# Mutations at the interface of a nanobody and a Chitinophaga NlpE-domain protein

A phenylalanine on one strand of the target offers a binder both its backbone and its aromatic ring. The target is an NlpE N-terminal domain-containing protein from Chitinophaga, and the binder is a nanobody (VHH). All structures and changes in binding described here are computed, not measured.

Target sequence: MHMKPFSLLLIAGAALAVSCQQSGTTTDHTSDSTLTQGDTATTASTSPLATGLQCFTQVVGKDTAFLHLEAANDSISGQLEYHRYEKDSNKGDIKGSLQGNIITVQYHFMSEGMMSTRQEVFKLDGERLYAGLPASFDEQGAPVFEKDPANIKFDTTPFVKVPCP

Starting nanobody: QVQLVESGGGMVQPGGSLRLSCAASGFTISEEEMSWVRRAPGKGPEWVSTINPYDGEASYAESVEGRFTISRDNAKNTLYLQMNSLKPEDTALYYCAKFWLLGAPNPLKYWGQGTQVTVSS

Predicted starting complex, target first:
Amino acid sequence: MHMKPFSLLLIAGAALAVSCQQSGTTTDHTSDSTLTQGDTATTASTSPLATGLQCFTQVVGKDTAFLHLEAANDSISGQLEYHRYEKDSNKGDIKGSLQGNIITVQYHFMSEGMMSTRQEVFKLDGERLYAGLPASFDEQGAPVFEKDPANIKFDTTPFVKVPCP
Amino acid sequence: QVQLVESGGGMVQPGGSLRLSCAASGFTISEEEMSWVRRAPGKGPEWVSTINPYDGEASYAESVEGRFTISRDNAKNTLYLQMNSLKPEDTALYYCAKFWLLGAPNPLKYWGQGTQVTVSS
């Protein structure tokens, strides 16, 4: 077994794979984006995700994934990219919702010149997201998840929050 | 070239045990998230178990939890599935795979034929 370690291929995702929000890169953001309305006990939306763009990366061996996520209340939108070693990458848009700490989205992506769609599920836990494990697969190989989120098993390799490029 | 060769299947009575093996070549299994998937007669593929290289944790489908154990021998580059307390419902063709290939658009590109497990009632 002589495949040399290429684990040295640190995350190509020094998080620069996405040419997205470049506003205010070196600009000192006036830090008053902390309008902590309701510093007293508020029972309004306790969304565990801040509004605005958030970015996450996952690394498993030589495979990486990048997730750009925008939350507006319970609505989720963004982009998801998988870079698989020695395989074509896929990337595309996600759209879905957050309920409790579970994010459920439809992922629309281009693969081999064809648009594909599949469900993706994530569990939010602090600064980390964990991908849901499918219970089965349909005839096209798309994941099929347990209907009750309490029965969904989750991967233990985290998507870790990182600065957005 | 990535190859995965499953073995160790056979016929067994209910309550019996089997250990499946999956010999890997062309990549290092300790660096990958590896899974077992099974296909029972008349059903589509069902995820069985995954072992995570990040922390060595294993996950199991509810139907096999407590009865099956996934493991690996890094020196032999081999993945295992120890199956205890087998039931007729465990009858299936068993495959090992890299986890992300389970979600690929065409998962039927698996290279092996799998290994048949039959639990006769």

Numbering is sequential along each chain rather than by an antibody scheme. In the starting model, that phenylalanine, target F137, pairs its backbone with nanobody framework residue P45 and packs against L102 in CDR3. Nanobody CDR2 lies along target V60 and T156 to P158. Each mutant is made from, and compared with, the current lead, which is initially the starting nanobody.

## 1. N52->Q, S59->E, L102->Y

With N52->Q and S59->E in CDR2 and L102->Y in CDR3, the mutant ranks far worse than the start. Originally, N52 hydrogen-bonds to target T156 and T157, S59 grazes target L133 and F154, and L102 rests on target F137. The mutant cannot be placed reliably on the target, and no single mutation can be blamed.

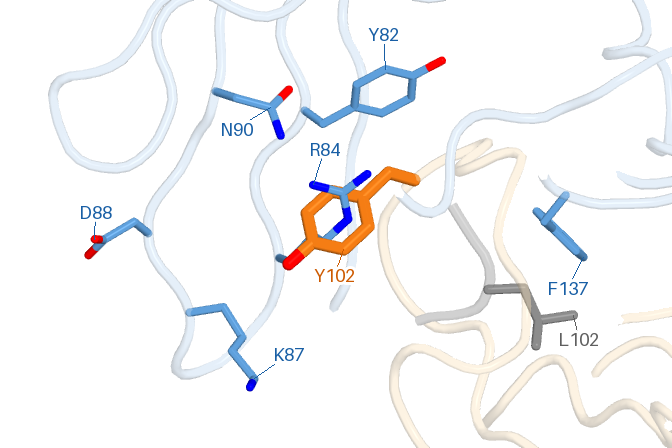
L102->Y is overlaid on the earlier pose near target Y82, R84 and F137, with the old side chain gray, the new one orange and target residues blue. Each close-up shows one of several predicted models, with close polar atoms joined by dashes; only those that persist from model to model count as bonds in the text.

## 2. N52->D

On its own, N52->D is computed to be highly unfavorable. The asparagine's hydrogen bonds to target T156 and T157 give way to an uncertain binding mode. Aspartate is similar in size, but its side chain lacks a hydrogen-bond donor and would bring negative charge near target D155. The amide therefore seems to matter.

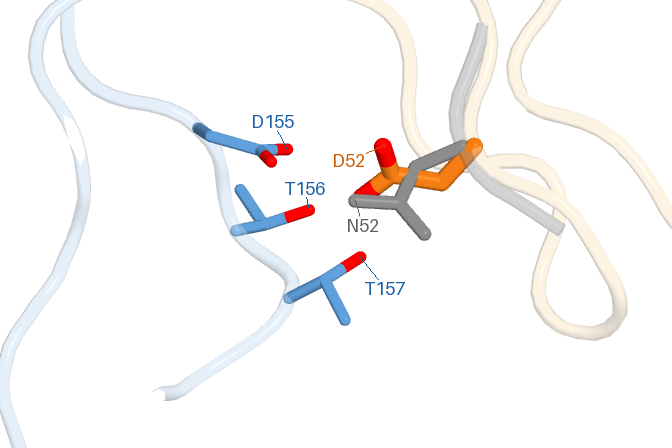
N52->D is superimposed on the earlier pose beside target D155, T156 and T157.

## 3. F27->L, P53->Q, F99->L

Combining F27->L, P53->Q and F99->L, one in each CDR, gives a mutant that scores far below the current lead. Position 27 makes no lasting target contact either way, and Q53 touches target V60 as the proline does. L99 loses the phenylalanine's packing against target L133 and P134, the nanobody shifts, and its G103 backbone loses a hydrogen bond to target R118. Uncovering the hydrophobic patch is a plausible cost, though it is not isolated.

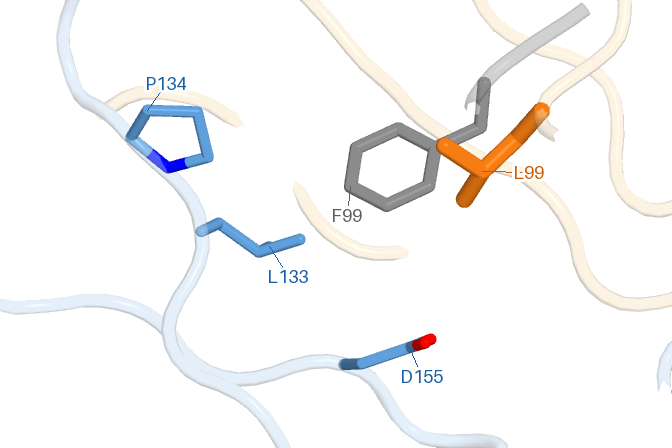
F99->L is shown with target L133, P134 and D155.

## 4. E33->Q, W100->F, G103->A

E33->Q in CDR1, with W100->F and G103->A in CDR3, leaves the ranking about level, and the set is not adopted. In a shifted pose, Q33 turns a like-charge approach to target D155 into a hydrogen bond. F100 retains the tryptophan's contact with target R84 but neither its packing against target K87 nor its hydrogen bond to target D63. A103 only brushes target R118, to which the glycine backbone bonds. Gains and losses may cancel.

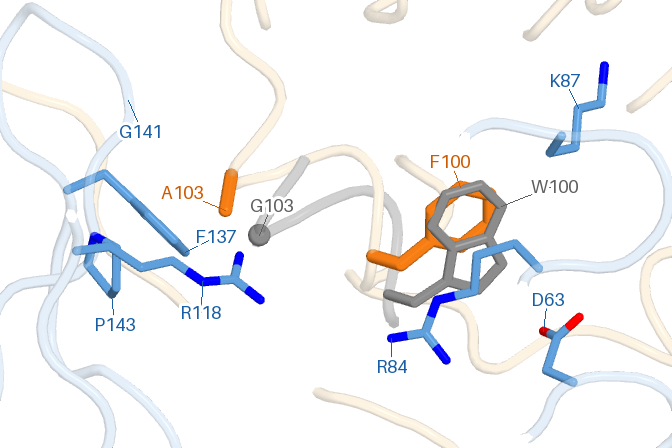
W100->F and G103->A appear with target D63, R84, K87 and R118.

## 5. Y54->N

The CDR2 mutant Y54->N is expected to be a stronger binder and becomes the current lead. Tyrosine lies against target T157 and P158, whereas asparagine hydrogen-bonds to the backbone of target V59 and G61. The pose adjusts, and nanobody E31 gains a salt bridge to target K62. A short amide appears to suit the backbone where this target strand turns into a loop.

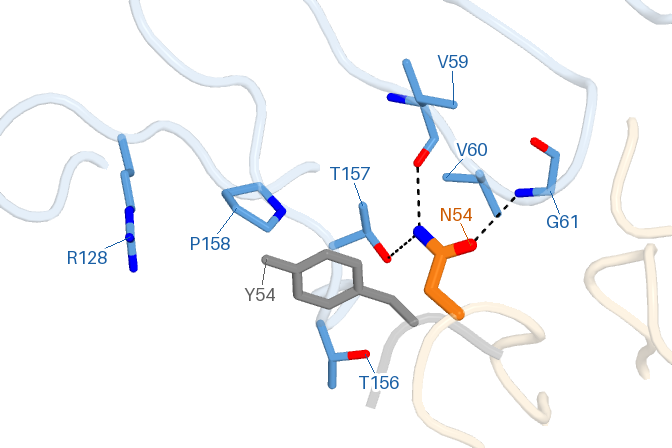
Y54->N is shown among target V59, G61, T157 and P158.

## 6. W100->D, L101->D, P105->D

Placing W100->D, L101->D and P105->D in CDR3 is computed to be strongly unfavorable. In the current lead, W100 lies against target R84 and K87, P105 meets target S111, and L101 has no persistent partner. The mutant has no dependable model of binding. Although basic target residues are nearby, clustered aspartates may sacrifice packing and distort the loop by repelling one another.

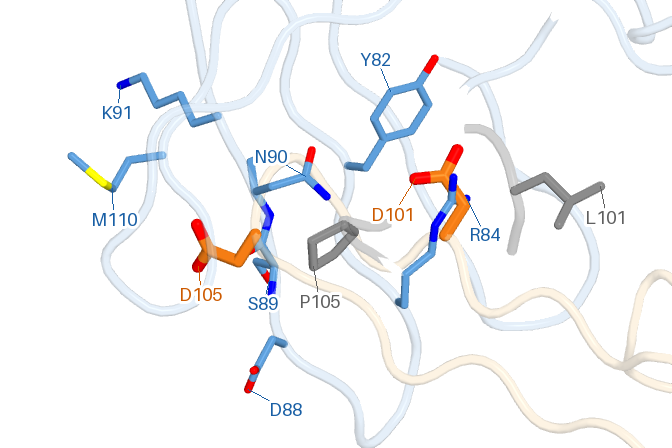
P105->D and L101->D are overlaid on the earlier pose near target R84, D88 and N90.

## 7. N54->E

N54->E scores far below the current lead. It removes the amide that bonds to the backbone of target V59 and G61, and no trustworthy pose emerges. Glutamate is longer and its side chain cannot donate hydrogen bonds, a combination that probably fits poorly so close to the target backbone.

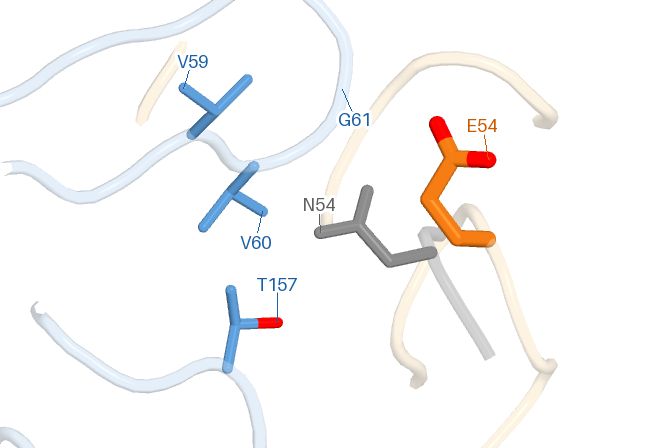
N54->E is laid over the earlier pose beside target V59, V60, G61 and T157.

## 8. F99->M, L102->D, P107->L

The CDR3 mutant carrying F99->M, L102->D and P107->L is expected to be a much weaker binder. Beforehand, F99 covers target L133 and P134, P107 sits against target G141, and L102 no longer has a stable contact. The mutant's placement is too uncertain to interpret. Lost aromatic packing and lost proline rigidity are both possible causes.

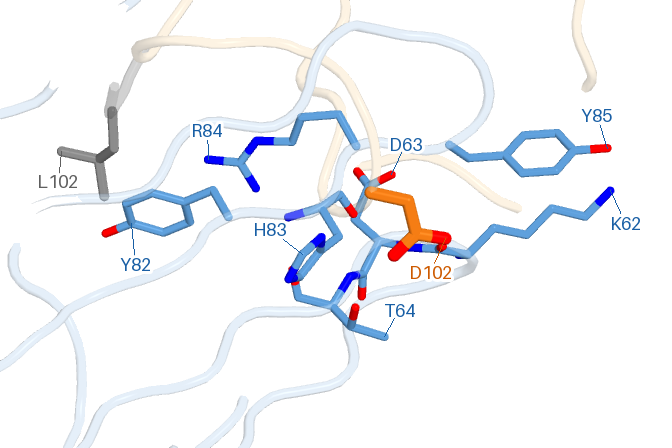
L102->D is superimposed on the earlier pose near target D63, Y82, R84 and Y85.

## 9. E33->N, N52->T, G103->A

Together, E33->N, N52->T and G103->A rank far worse. In the current lead, E33 touches target V60 and lies near target D155, N52 hydrogen-bonds to target D155, T156 and T157, and G103 has no regular partner. No reliable complex is obtained. Losing N52 is a reasonable suspect given mutant 2, but the other mutations may contribute.

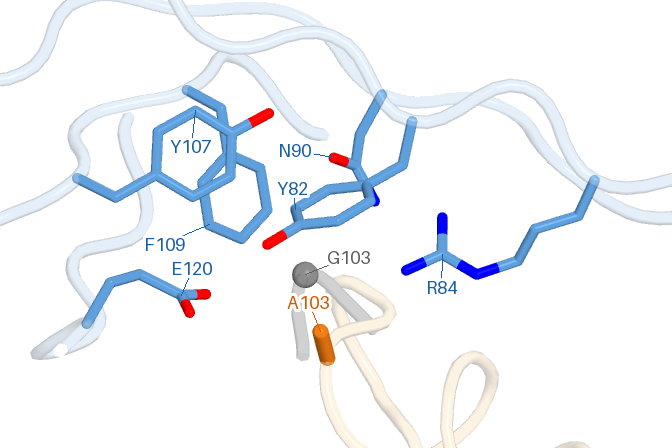
G103->A is shown with target Y82, R84, N90 and E120.

## 10. E33->Q, E57->A, L101->F

The set E33->Q, E57->A and L101->F is computed to be favorable, and all are carried forward. Q33 and A57 only skim target D155 and T156, respectively, giving up the glutamates' packing but removing negative charge near an acidic part of the target. F101, unlike the unengaged leucine, packs against target L133, P134 and F137.

As the pose shifts, nanobody F99 leaves target L133 and P134 for D63 and K87, and nanobody W100 moves from target R84 to F137. Both charge relief and the new ring may help.

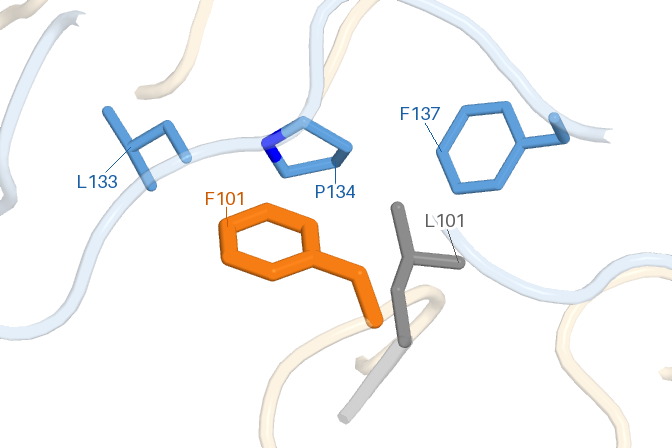
L101->F appears with target L133, P134 and F137.

## 11. E31->D, E32->F, L102->G

Adding E31->D and E32->F in CDR1 and L102->G in CDR3 yields a mutant that scores above the current lead and replaces it. D31 keeps the salt bridge to target K62 and adds packing and a backbone hydrogen bond there. F32 replaces a carboxylate near target D63 with a ring against target K62, D63 and Y85. Position 102 makes only glancing contacts before and after.

Elsewhere, the nanobody's P105 backbone gains a hydrogen bond to target R118, while its F99 leaves target K87. A closer CDR1 fit is a likely contributor, although the mutations are not separated.

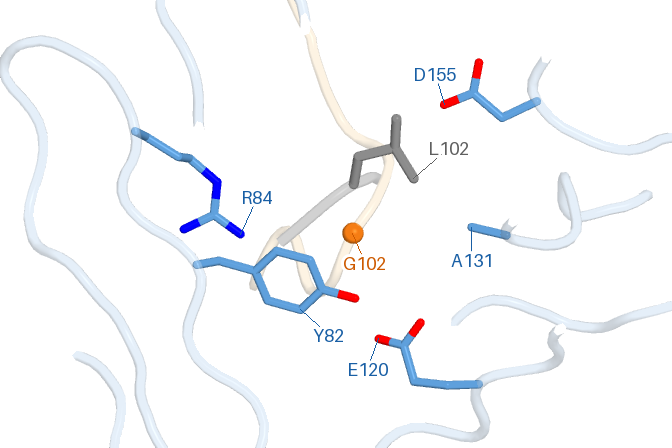
L102->G is shown near target Y82, R84 and E120.

## 12. D31->E, Q33->D, W100->F

With D31->E, Q33->D and W100->F, the nanobody is expected to be a far weaker binder. E31 loses the aspartate's hold on target K62, as does neighboring nanobody F32 its packing there. Q33, which in the current lead touches target V60 and hydrogen-bonds to target D155, becomes an acid facing that aspartate. F100 gains packing against target D63 and R84, where W100 is now unengaged, but this apparently cannot offset the CDR1 losses.

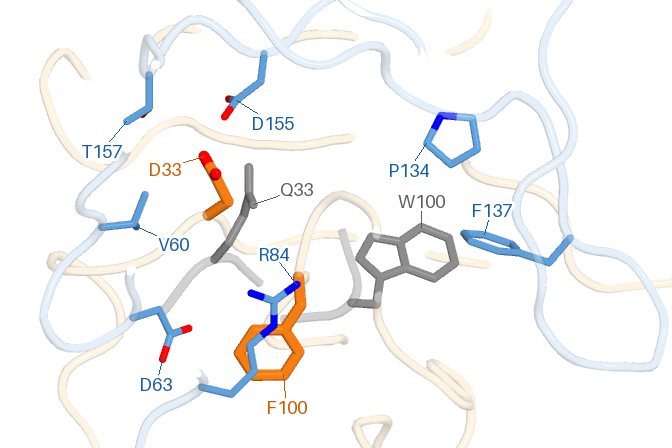
W100->F and Q33->D appear with target V60, D63, R84 and D155.

## 13. D31->E, N54->D, G102->L

D31->E, N54->D and G102->L together rank about even with the current lead, which is retained. E31 keeps the backbone bond and packing with target K62 but loses the salt bridge. D54 gives up hydrogen bonds to target V59, G61 and T157. In a shifted pose, L102 reaches target F137, and nanobody F99 takes over target L133 from nanobody F101. New packing may compensate, and negative charge at position 54 is evidently tolerable in some settings.

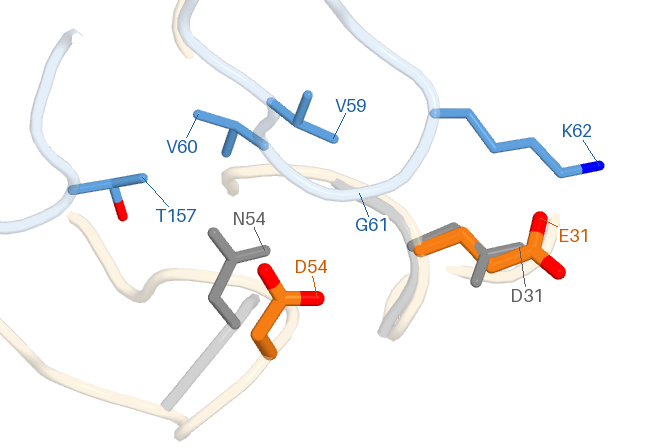
D31->E and N54->D are shown with target V59, G61, K62 and T157.

## 14. N52->K, D55->N, Y110->W

N52->K and D55->N in CDR2, with Y110->W in CDR3, are computed to be very unfavorable. K52 forms a salt bridge to target D155 and still bonds to target T157, but no longer to T156. N55 loses a faint contact with target T156, and W110 meets target K87 as the tyrosine does.

Nanobody F32, W47 and N54 also lose contacts with target K62, K153 and V59, respectively. The long lysine may gain its salt bridge at the expense of the surrounding fit.

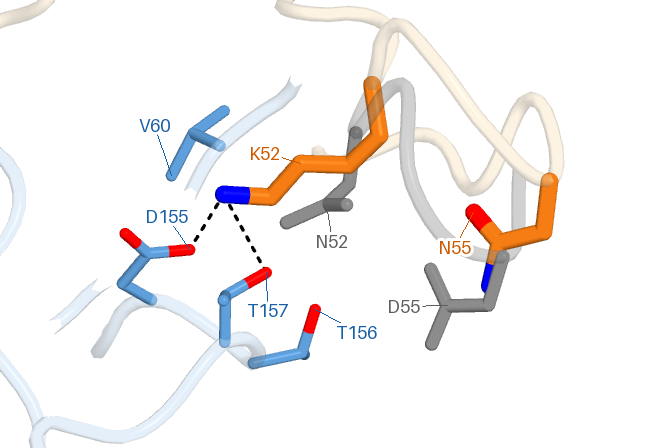
N52->K and D55->N appear beside target D155, T156 and T157.

## 15. P53->L, A57->S, N106->Q

The mutant with P53->L and A57->S in CDR2 and N106->Q in CDR3 ranks far worse. L53 keeps the proline's contact with target V60 but not G61, and S57 sits more loosely on target T156. Q106 gains a hydrogen bond to target S111. However, nanobody N54 loses its bonds to the target V59 and G61 backbone, and nanobody F32 leaves target K62. Proline may hold CDR2 in a shape that supports these contacts.

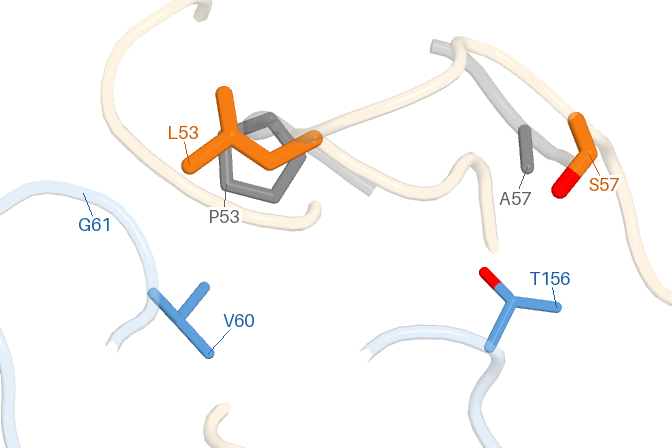
P53->L and A57->S are shown with target V60, G61 and T156.

## 16. A104->E

A104->E in CDR3 scores about the same as the current lead and is not kept. Alanine lightly touches target R84 and R118, whereas glutamate forms a salt bridge to target K87 and a backbone hydrogen bond to target R118. Nanobody W100 also gains packing against target K87. The new carboxylate lies near target E112, however, and repulsion may cancel these gains.

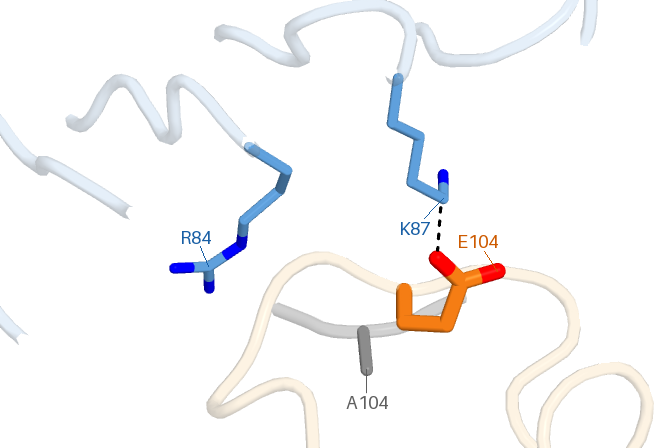
A104->E appears with target R84 and K87.

## The final design and what the target favors

Mutant 11 is the best design overall, ranking far better than the start with a confidently predicted interface. It carries E31->D, E32->F, E33->Q, Y54->N, E57->A, L101->F and L102->G.

Final nanobody: QVQLVESGGGMVQPGGSLRLSCAASGFTISDFQMSWVRRAPGKGPEWVSTINPNDGAASYAESVEGRFTISRDNAKNTLYLQMNSLKPEDTALYYCAKFWFGGAPNPLKYWGQGTQVTVSS

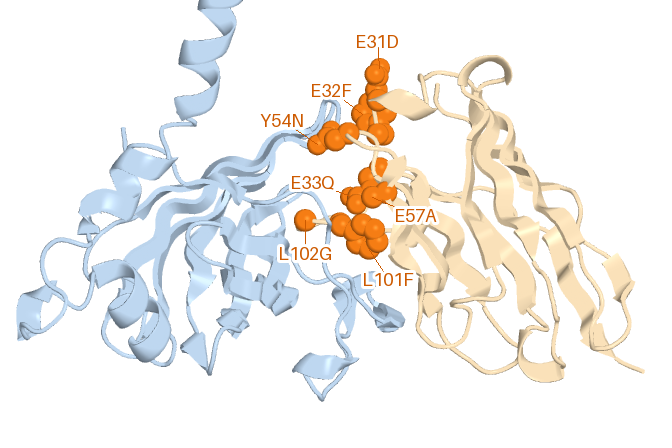
The final complex is shown with the target pale blue, the nanobody pale orange and side chains that differ from the start as orange spheres.

The predictions favor a CDR2 with short amides on either side of a proline: N52 toward target D155 to T157, P53 against target V60 and G61, and N54 on the backbone of target V59 and G61. The asparagines have the clearest support, since each is tested alone. In CDR1, combined mutations favor a short acid at 31 for target K62, an aromatic ring at 32 beside target D63 and Y85, and a neutral glutamine at 33 facing target D155.

The favored models also cover target L133 and P134 with a CDR3 phenylalanine, finally F101, and set nanobody P107 against target F137 and G141. The CDR3 backbone bonds to target R84, N90 and R118, while nanobody K109 and Y110 meet target E112 and K87, respectively. In the framework, which is never mutated, P45 and W47 pair with the backbone of target F137 and A135, and E62 and E65 form salt bridges to target K153.

The predictions argue against replacing nanobody N52 or placing glutamate at 54. Less directly, they disfavor replacing nanobody P53 or F99, facing target D155 with an acid, and crowding CDR3 with aspartates. An added salt bridge or hydrogen bond is not enough in these models when it brings a like charge close or comes with lost contacts elsewhere.